The target is a Rieske domain-containing protein from flowering plants (Mesangiospermae): MQGDPTYLVVENDKTLATYGINAVCTHLGCVVPWNKAENKFLCPCHGSQYNYQGKVVRGPAPLSLALAHADIDEGKVIFVPWAETDFRTGDAPWWS

The starting binder is a 125-residue nanobody: EVQLVESGGGLVEAGGSLRLSCVASGLTSDTPFMAWFRQVPGQEREFVSHIRWSDGSTYYADSVKGRFTISRDNAKNAMYLQMNELKPDDTAVYYCAAIELVGPLPDGEIYLLFWGQGTQVTVSS

Predicted starting complex, target first:
């Protein structure tokens, strides 16, 4: 998590509106770009795909992108490790 | 590829000054936020200051307000942090960060955050 490029998702209509998504693919570690046309993260290396919340939707990546708590409030950006249940899968975080 | 390179860290006595620099390349937007964070080993990264590239507006964490000044040089794609009246509590690795808007979402926005490698600042008493 530290030092990796990280996406920050701000969801305007929810109280859990801002969180971080580690951009490092869970397959072999490529940095996964956001694809605006598909509204997905599309890994160029081996074709893994993740939805806008970083949940894996197409392999070969075995796992969703790691989450962090992030806050962009009044110009502050704060990261705290995500240790709660992964809301995308209902499972414990694989990265903690 | 975005690259952020920090410089200017070092050892300084309490009450002293340092000026940190961050040179950016590969940014895809004319309007990023750029920021300074700092980190003491074993702790989360702490926000220090940010500057909005488009209009130069600035924000400071309370712990550094009045002592630190963030500034920019758009021609050089550089950001600076002037640190005055340094205290031992300011000892940390200082990281440059860039935050770019990468797209709208139906109910929000998505940004990409990049980090530099960090530069050590040590304030001795």
């Amino acid at each position: 998590m530290q030092g990796d490029p990280t996406y920050l998702v701000v969801e305007n209509d929810k109280t859990l509106a801002t969180y971080g998504i580690n951009a490092v693919c869970t397959h072999l570690g490529c940095v996964v770009p956001w694809n605006k046309a598909e509204n997905k993260f599309l890994c160029p290396c081996h074709g893994s795909q993740y939805n806008y919340q970083g949940k894996v939707v197409r392999g070969p990546a075995p796992l969703s992108l790691a989450l962090a708590h992030a806050d962009i409030d009044e110009g502050k950006v704060i990261f705290v490790p995500w240790a709660e249940t992964d809301f995308r899968t209902g499972d414990a975080p694989w990265w903690s | 590829e975005v690259q952020l390179v920090e410089s200017g860290g070092g050892l300084v006595e309490a009450g002293g000054s340092l000026r940190l620099s961050c040179v950016a390349s590969g940014l895809t937007s004319d309007t990023p936020f750029m920021a300074w964070f700092r980190q003491v080993p074993g702790q989360e990264r702490e926000f220090v200051s940010h500057i909005r590239w488009s209009d130069g507006s600035t924000y400071y964490a309370d712990s550094v307000k009045g002592r630190f000044t963030i500034s920019r040089d758009n021609a050089k794609n550089a950001m600076y942090l002037q640190m005055n009246e340094l205290k031992p509590d300011d000892t940390a690795v200082y990281y440059c960060a860039a935050i770019e808007l990468v797209g709208p979402l139906p109910d929000g926005e998505i940004y990409l955050l990049f980090w530099g490698q960090g530069t050590q600042v040590t304030v001795s008493s």

The site comprises the target strand from Thr6 to Glu11 and its flanking loops, the aromatic residues Trp34, Phe41 and Tyr52, and the segment from Ile72 to Phe79. The nanobody's CDR3 loop runs alongside the strand, with Asp107, Glu109, Tyr111 and Leu113 forming backbone hydrogen bonds to target Asn12, Val10, Leu8 and Thr6, respectively. Numbering is sequential along each chain and follows no antibody scheme.

All structures and effects on binding are computed, not measured. Each candidate alters the parent, the best nanobody so far.

Candidate 1 changes proline 32 to lysine in CDR1 and is predicted to improve binding. Neither residue holds a consistent contact with the target, so the contacts leave the gain unexplained. Lys32 is carried forward.

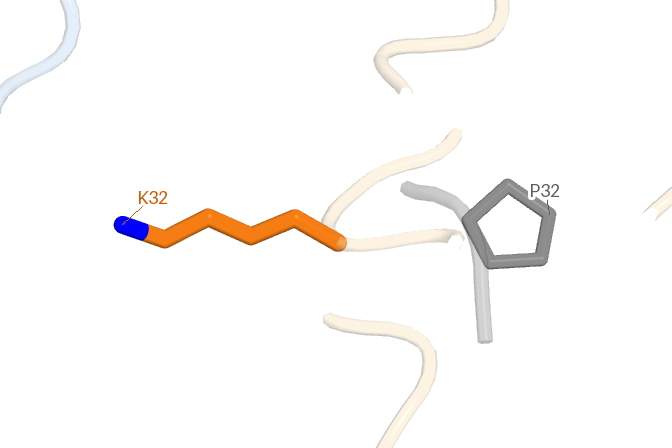
Proline 32 to lysine, with the old side chain gray and the new one orange; target residues, blue in close-ups, are too distant to appear here. Each close-up shows one of several predicted models, with close polar atoms joined by dashes; the description keeps to bonds found in a majority of the models.

Candidate 2 combines tyrosine 59 to leucine in CDR2 with valine 102 to isoleucine, aspartate 107 to serine and glycine 108 to histidine in CDR3. It is inferior by the score and is discarded. Leu59 only grazes target Glu74 and Gly75, whereas the tyrosine rested against Gly75. Positions 102 and 107 keep their contacts, binder Pro106 gains a hydrogen bond to target Asn12, and His108 meets target Tyr52 as binder Leu105 leaves it. No single change can be blamed.

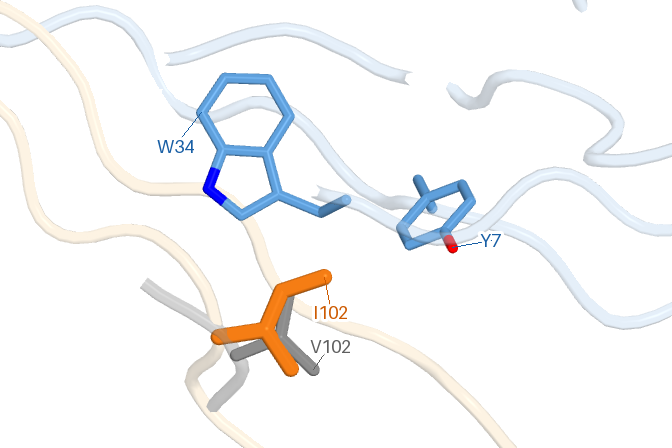
Valine 102 to isoleucine, with target Tyr7 and Trp34.

Candidate 3, leucine 112 to isoleucine in CDR3, is predicted to impair binding. The isomer still lies against target Pro5 and Tyr7 but loses Thr6, suggesting that branching next to the backbone fits less well here. The parent stands.

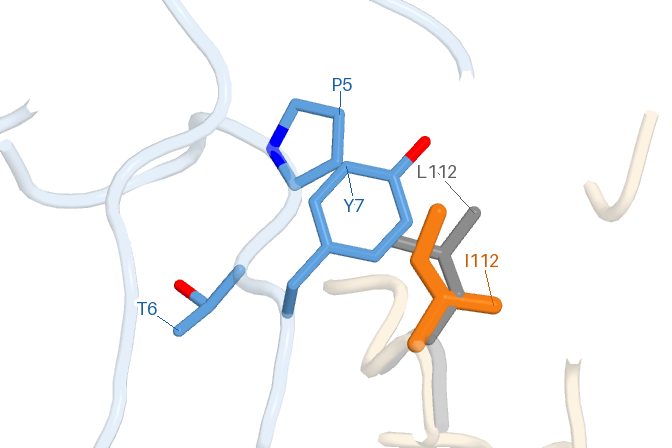
Leucine 112 to isoleucine, with target Pro5, Thr6 and Tyr7.

Candidate 4 changes glutamate 109 to proline, isoleucine 110 to leucine, tyrosine 111 to phenylalanine and leucine 112 to valine. The set is predicted to be very harmful and is dropped. In the parent, this stretch hydrogen-bonds to target Leu8 and Val10 and covers Tyr7 and Trp34; the candidate cannot be placed reliably on the target. Proline lacks a backbone amide hydrogen and could disrupt strand pairing, although its effect is not isolated.

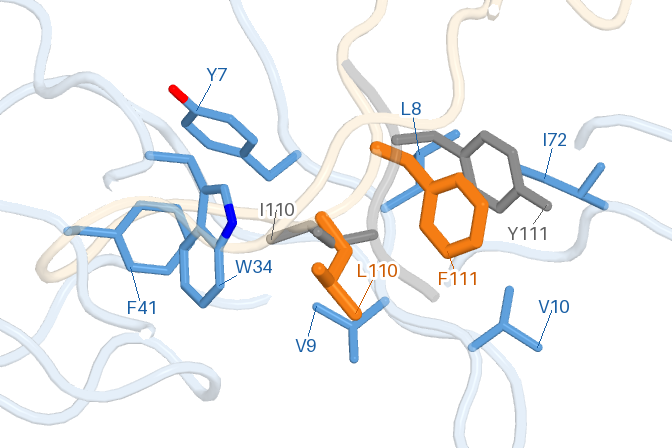
Isoleucine 110 to leucine and tyrosine 111 to phenylalanine, overlaid on the parent's pose, with target Tyr7 through Val10, Trp34, Phe41 and Ile72.

Candidate 5 changes phenylalanine 33 to leucine in CDR1, together with valine 102 to threonine, glycine 103 to alanine and aspartate 107 to glutamine. It is superior by the score. Ala103 settles against target Trp34, which glycine only brushed, and Gln107 reaches target Tyr52 while keeping the backbone bond to Asn12. Thr102 retains target Trp34 but loses Tyr7, and Leu33 just reaches target Val77. Elsewhere, binder Ile99, Pro106 and Ile110 gain contacts with target Leu8, Asn12 and Tyr52, respectively, while Leu112 leaves target Pro5 and Thr6. Fuller coverage of Trp34 and Tyr52 may explain the gain, but the credit belongs to the set, and all four changes are kept.

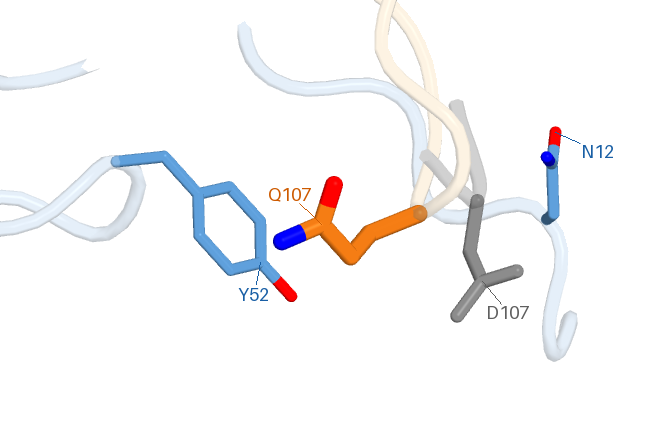
Aspartate 107 to glutamine, with target Asn12 and Tyr52.

In candidate 6, glutamate 109 to valine is predicted to be harmful. The backbone bond to target Val10 persists. Binder Ile99 loses target Leu8, while binder Thr102 and Leu112 recover their earlier contacts. These mixed shifts give no clear cause, and Glu109 stays.

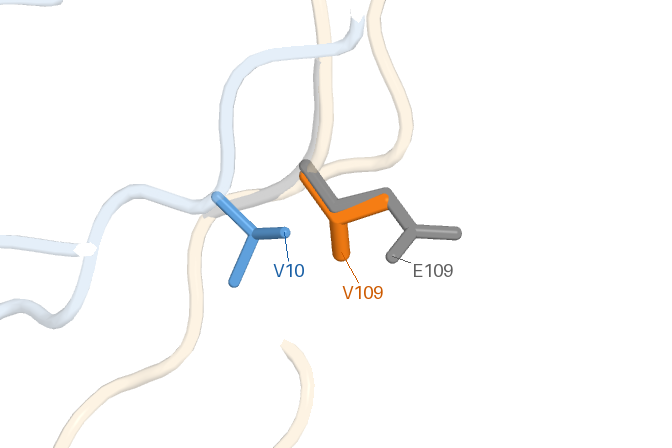
Glutamate 109 to valine, with target Val10.

Changing leucine 113 to arginine, in candidate 7, is predicted to impair binding severely. Leucine pairs with the backbone of target Thr6 and leans on Phe79, whereas the arginine variant has no dependable placement. A long, charged side chain probably suits this nonpolar spot poorly, and leucine is retained.

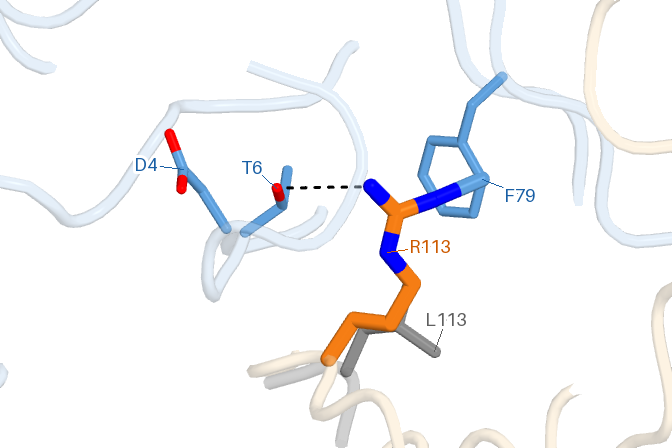
Leucine 113 to arginine, with target Asp4, Thr6 and Phe79.

Candidate 8 changes threonine 102 to isoleucine, glutamine 107 to arginine, glutamate 109 to leucine and tyrosine 111 to tryptophan. It is far inferior by the score and is set aside. The parent's residues touch target Trp34 and Tyr52 and bond to Asn12, Val10 and Leu8. The new complex is too uncertain to show which interactions suffer.

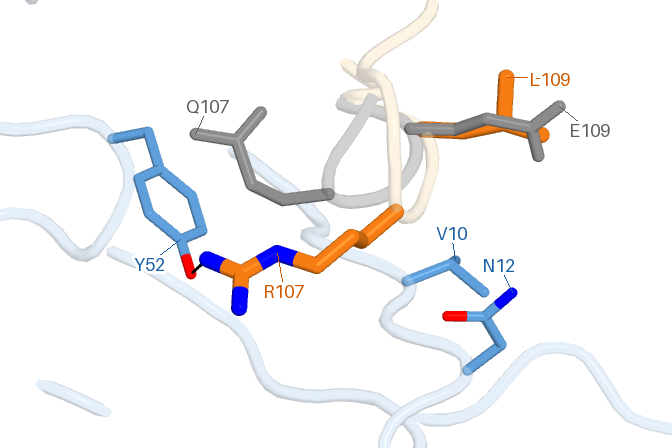
Glutamine 107 to arginine and glutamate 109 to leucine, with target Val10, Asn12 and Tyr52.

Candidate 9 repeats leucine 112 to isoleucine on the current parent and is predicted to impair binding. Both isomers contact target Tyr7. Binder Phe114 gains target Pro5, but binder Gln39 loses its hydrogen bond to target Gln2, and Ile99 parts from target Leu8. The altered branching may shift neighbouring parts of the interface. Leu112 remains.

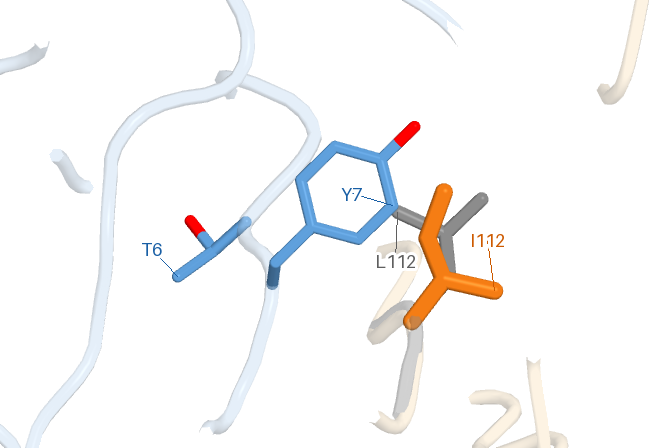
Leucine 112 to isoleucine, with target Thr6 and Tyr7.

Candidate 10, proline 104 to isoleucine in CDR3, is predicted to be helpful. Neither side chain steadily engages the target. Binder Lys32 and His50 gain contacts with target Asp73 and Glu74, respectively, and binder Arg45 replaces Gln39 in hydrogen bonding to target Gln2. The benefit seems indirect, perhaps from relaxing proline's constraint on the loop. This candidate becomes the parent.

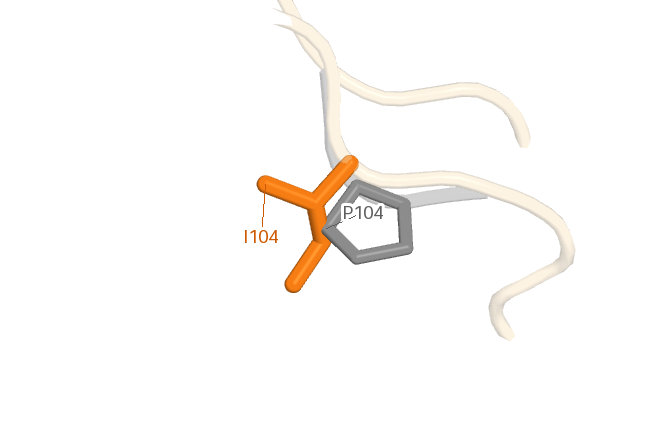
Proline 104 to isoleucine, with no target residue near enough to draw.

With leucine 112 to valine, candidate 11 is far inferior by the score and is not kept. Valine still touches target Tyr7, but binder Lys32 loses its salt bridge to target Asp73 and Leu33 loses target Ile72. New contacts from binder Phe47, Phe114 and Trp115 do not compensate. Like isoleucine, valine branches beside the backbone, and its smaller size may worsen the fit.

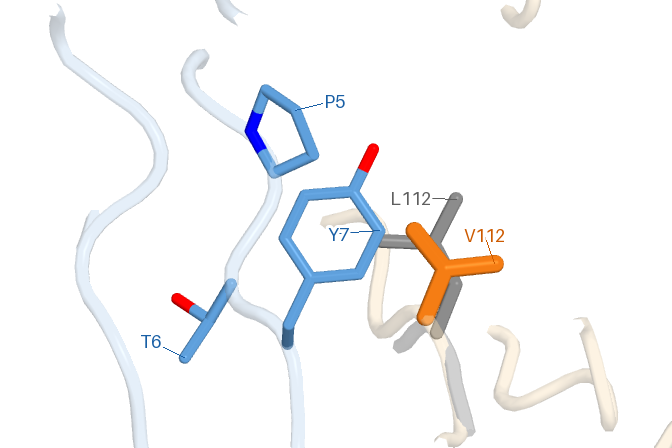
Leucine 112 to valine, with target Pro5, Thr6 and Tyr7.

Candidate 12 changes glutamate 100 to arginine in CDR3 and is predicted to improve binding. Neither residue has a lasting target contact, and the only addition is binder Trp115 against target Gly3. The charge reversal might suit the site's acidic residues at a distance, though the contacts do not establish this. Arg100 is carried forward.

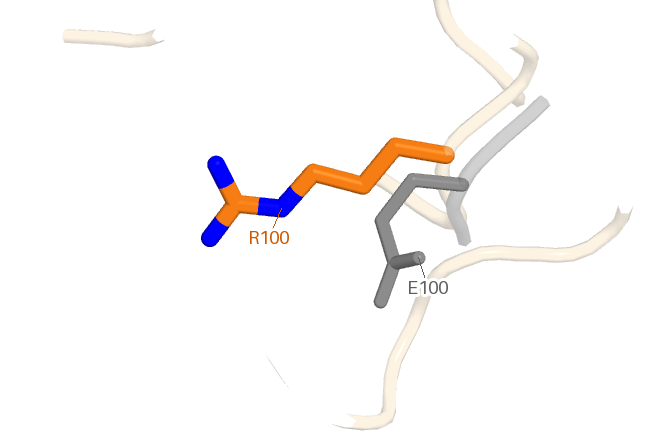
Glutamate 100 to arginine, with no target residue near enough to draw.

In candidate 13, leucine 113 to isoleucine is predicted to be very harmful. Isoleucine preserves the interactions with target Thr6 and Phe79 but no longer reaches Ile72. Binder His50 also loses target Ile72, and Ile99 loses target Leu8. The position appears to need leucine's shape as well as its hydrophobicity, and the parent is unchanged.

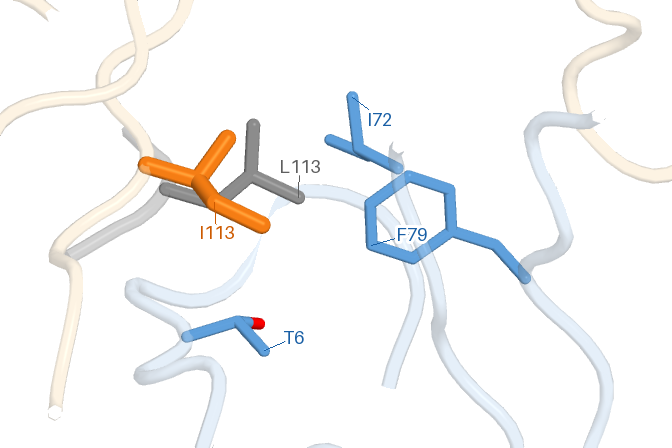
Leucine 113 to isoleucine, with target Thr6, Ile72 and Phe79.

Candidate 14 combines tyrosine 59 to alanine, isoleucine 99 to valine, glutamate 109 to glutamine and tyrosine 111 to glycine. It is predicted to impair binding greatly and is discarded. Strand pairing survives and Val99 keeps its contacts, but Ala59 loses target Glu74 and Gly75, and Gly111 loses target Val10. Binder His50 and Arg52 also lose interactions around target Ile72 to Gly75. Removing two aromatic rings is a plausible cause, though untested separately.

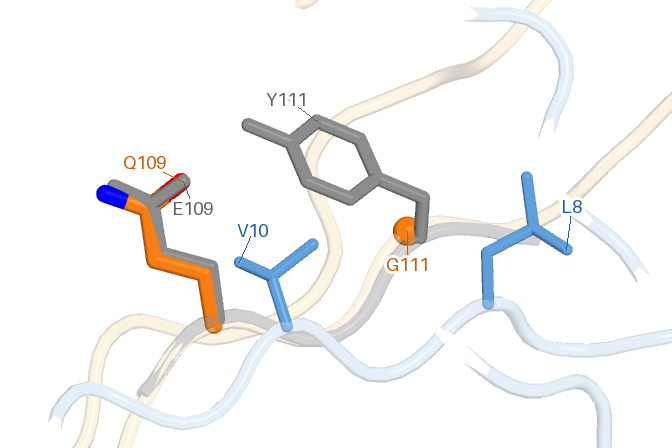
Tyrosine 111 to glycine and glutamate 109 to glutamine, with target Leu8 and Val10.

Candidate 15, isoleucine 99 to alanine in CDR3, is inferior by the score. Isoleucine spans target Leu8 and Ile72, whereas alanine touches only Ile72. Among other shifts, binder Leu113 picks up target Leu8, but His50 loses target Ile72 and Arg52 its salt bridge to target Glu74. A methyl group seems too small for this hydrophobic space, and Ile99 stays.

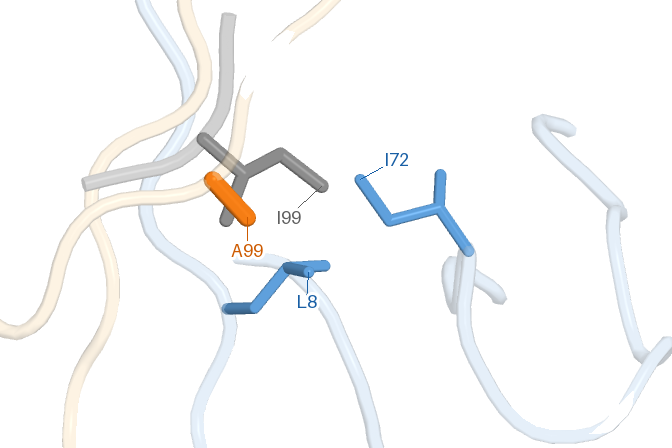
Isoleucine 99 to alanine, with target Leu8 and Ile72.

Changing tyrosine 111 to leucine, in candidate 16, is predicted to be harmful. The backbone bond holds, but the side chain trades target Val10 for Leu8. Binder His50 and Ile99 both lose target Ile72, and Phe47 moves from target Val77 to Lys76. The ring's reach toward Val10 may help seat the binder. Tyrosine is retained.

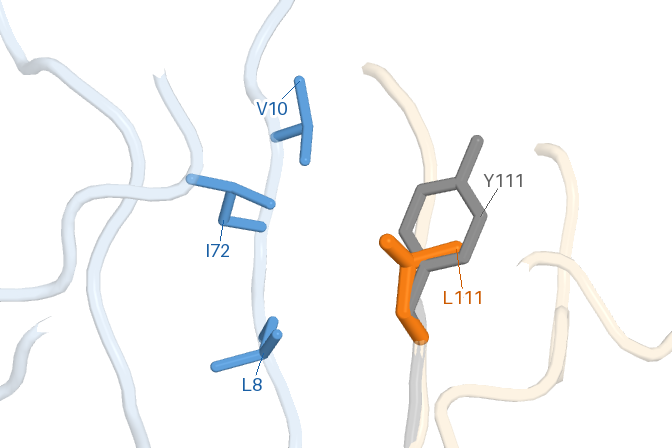
Tyrosine 111 to leucine, with target Leu8, Val10 and Ile72.

Candidate 17 changes arginine 52 to valine in CDR2 and is predicted to impair binding. Arginine forms salt bridges with target Asp73 and Glu74, while the short, neutral valine makes no consistent contact; binder His50 also loses target Ile72. The missing charge pairing is the likely cost, and Arg52 stays.

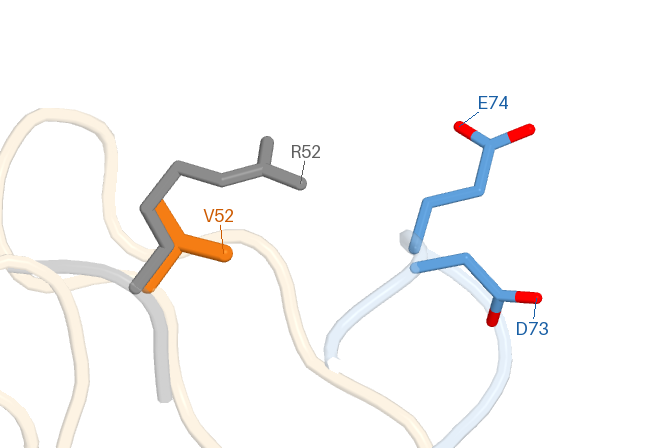
Arginine 52 to valine, with target Asp73 and Glu74.

The best design overall is candidate 12: EVQLVESGGGLVEAGGSLRLSCVASGLTSDTKLMAWFRQVPGQEREFVSHIRWSDGSTYYADSVKGRFTISRDNAKNAMYLQMNELKPDDTAVYYCAAIRLTAILPQGEIYLLFWGQGTQVTVSS

It differs from the start by Lys32, Leu33, Arg100, Thr102, Ala103, Ile104 and Gln107. It is far superior by the score, and its interface is predicted with confidence.

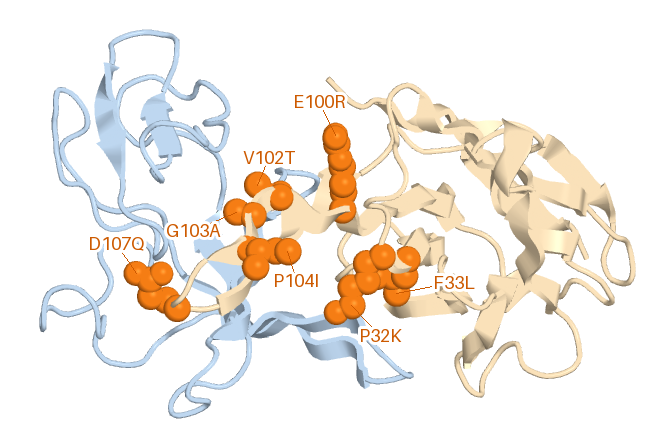
The final complex, with the target pale blue, the binder pale orange and side chains that differ from the start as orange spheres.

The predictions favor a CDR3 that pairs with the target's backbone through binder positions 107, 109, 111 and 113, supported by closely fitting side chains. These are leucine at 112 against target Tyr7, leucine at 113 against target Ile72 and Phe79, tyrosine at 111 over target Val10, and isoleucine at 99 between target Leu8 and Ile72. Binder Thr102, Ala103, Leu105, Gln107 and Ile110 cover the target's aromatic patch, though their separate contributions are unresolved, and framework Phe37 and Phe47 meet target Val77. Positive side chains at binder positions 32 and 52 complement target Asp73 and Glu74, while Arg100 and Ile104 are favored without direct contact. The predictions argue against isoleucine or valine at 112, isoleucine or arginine at 113, valine at 109, leucine at 111, alanine at 99 and a short, neutral residue at 52. Intact backbone bonds alone are not enough to preserve predicted binding.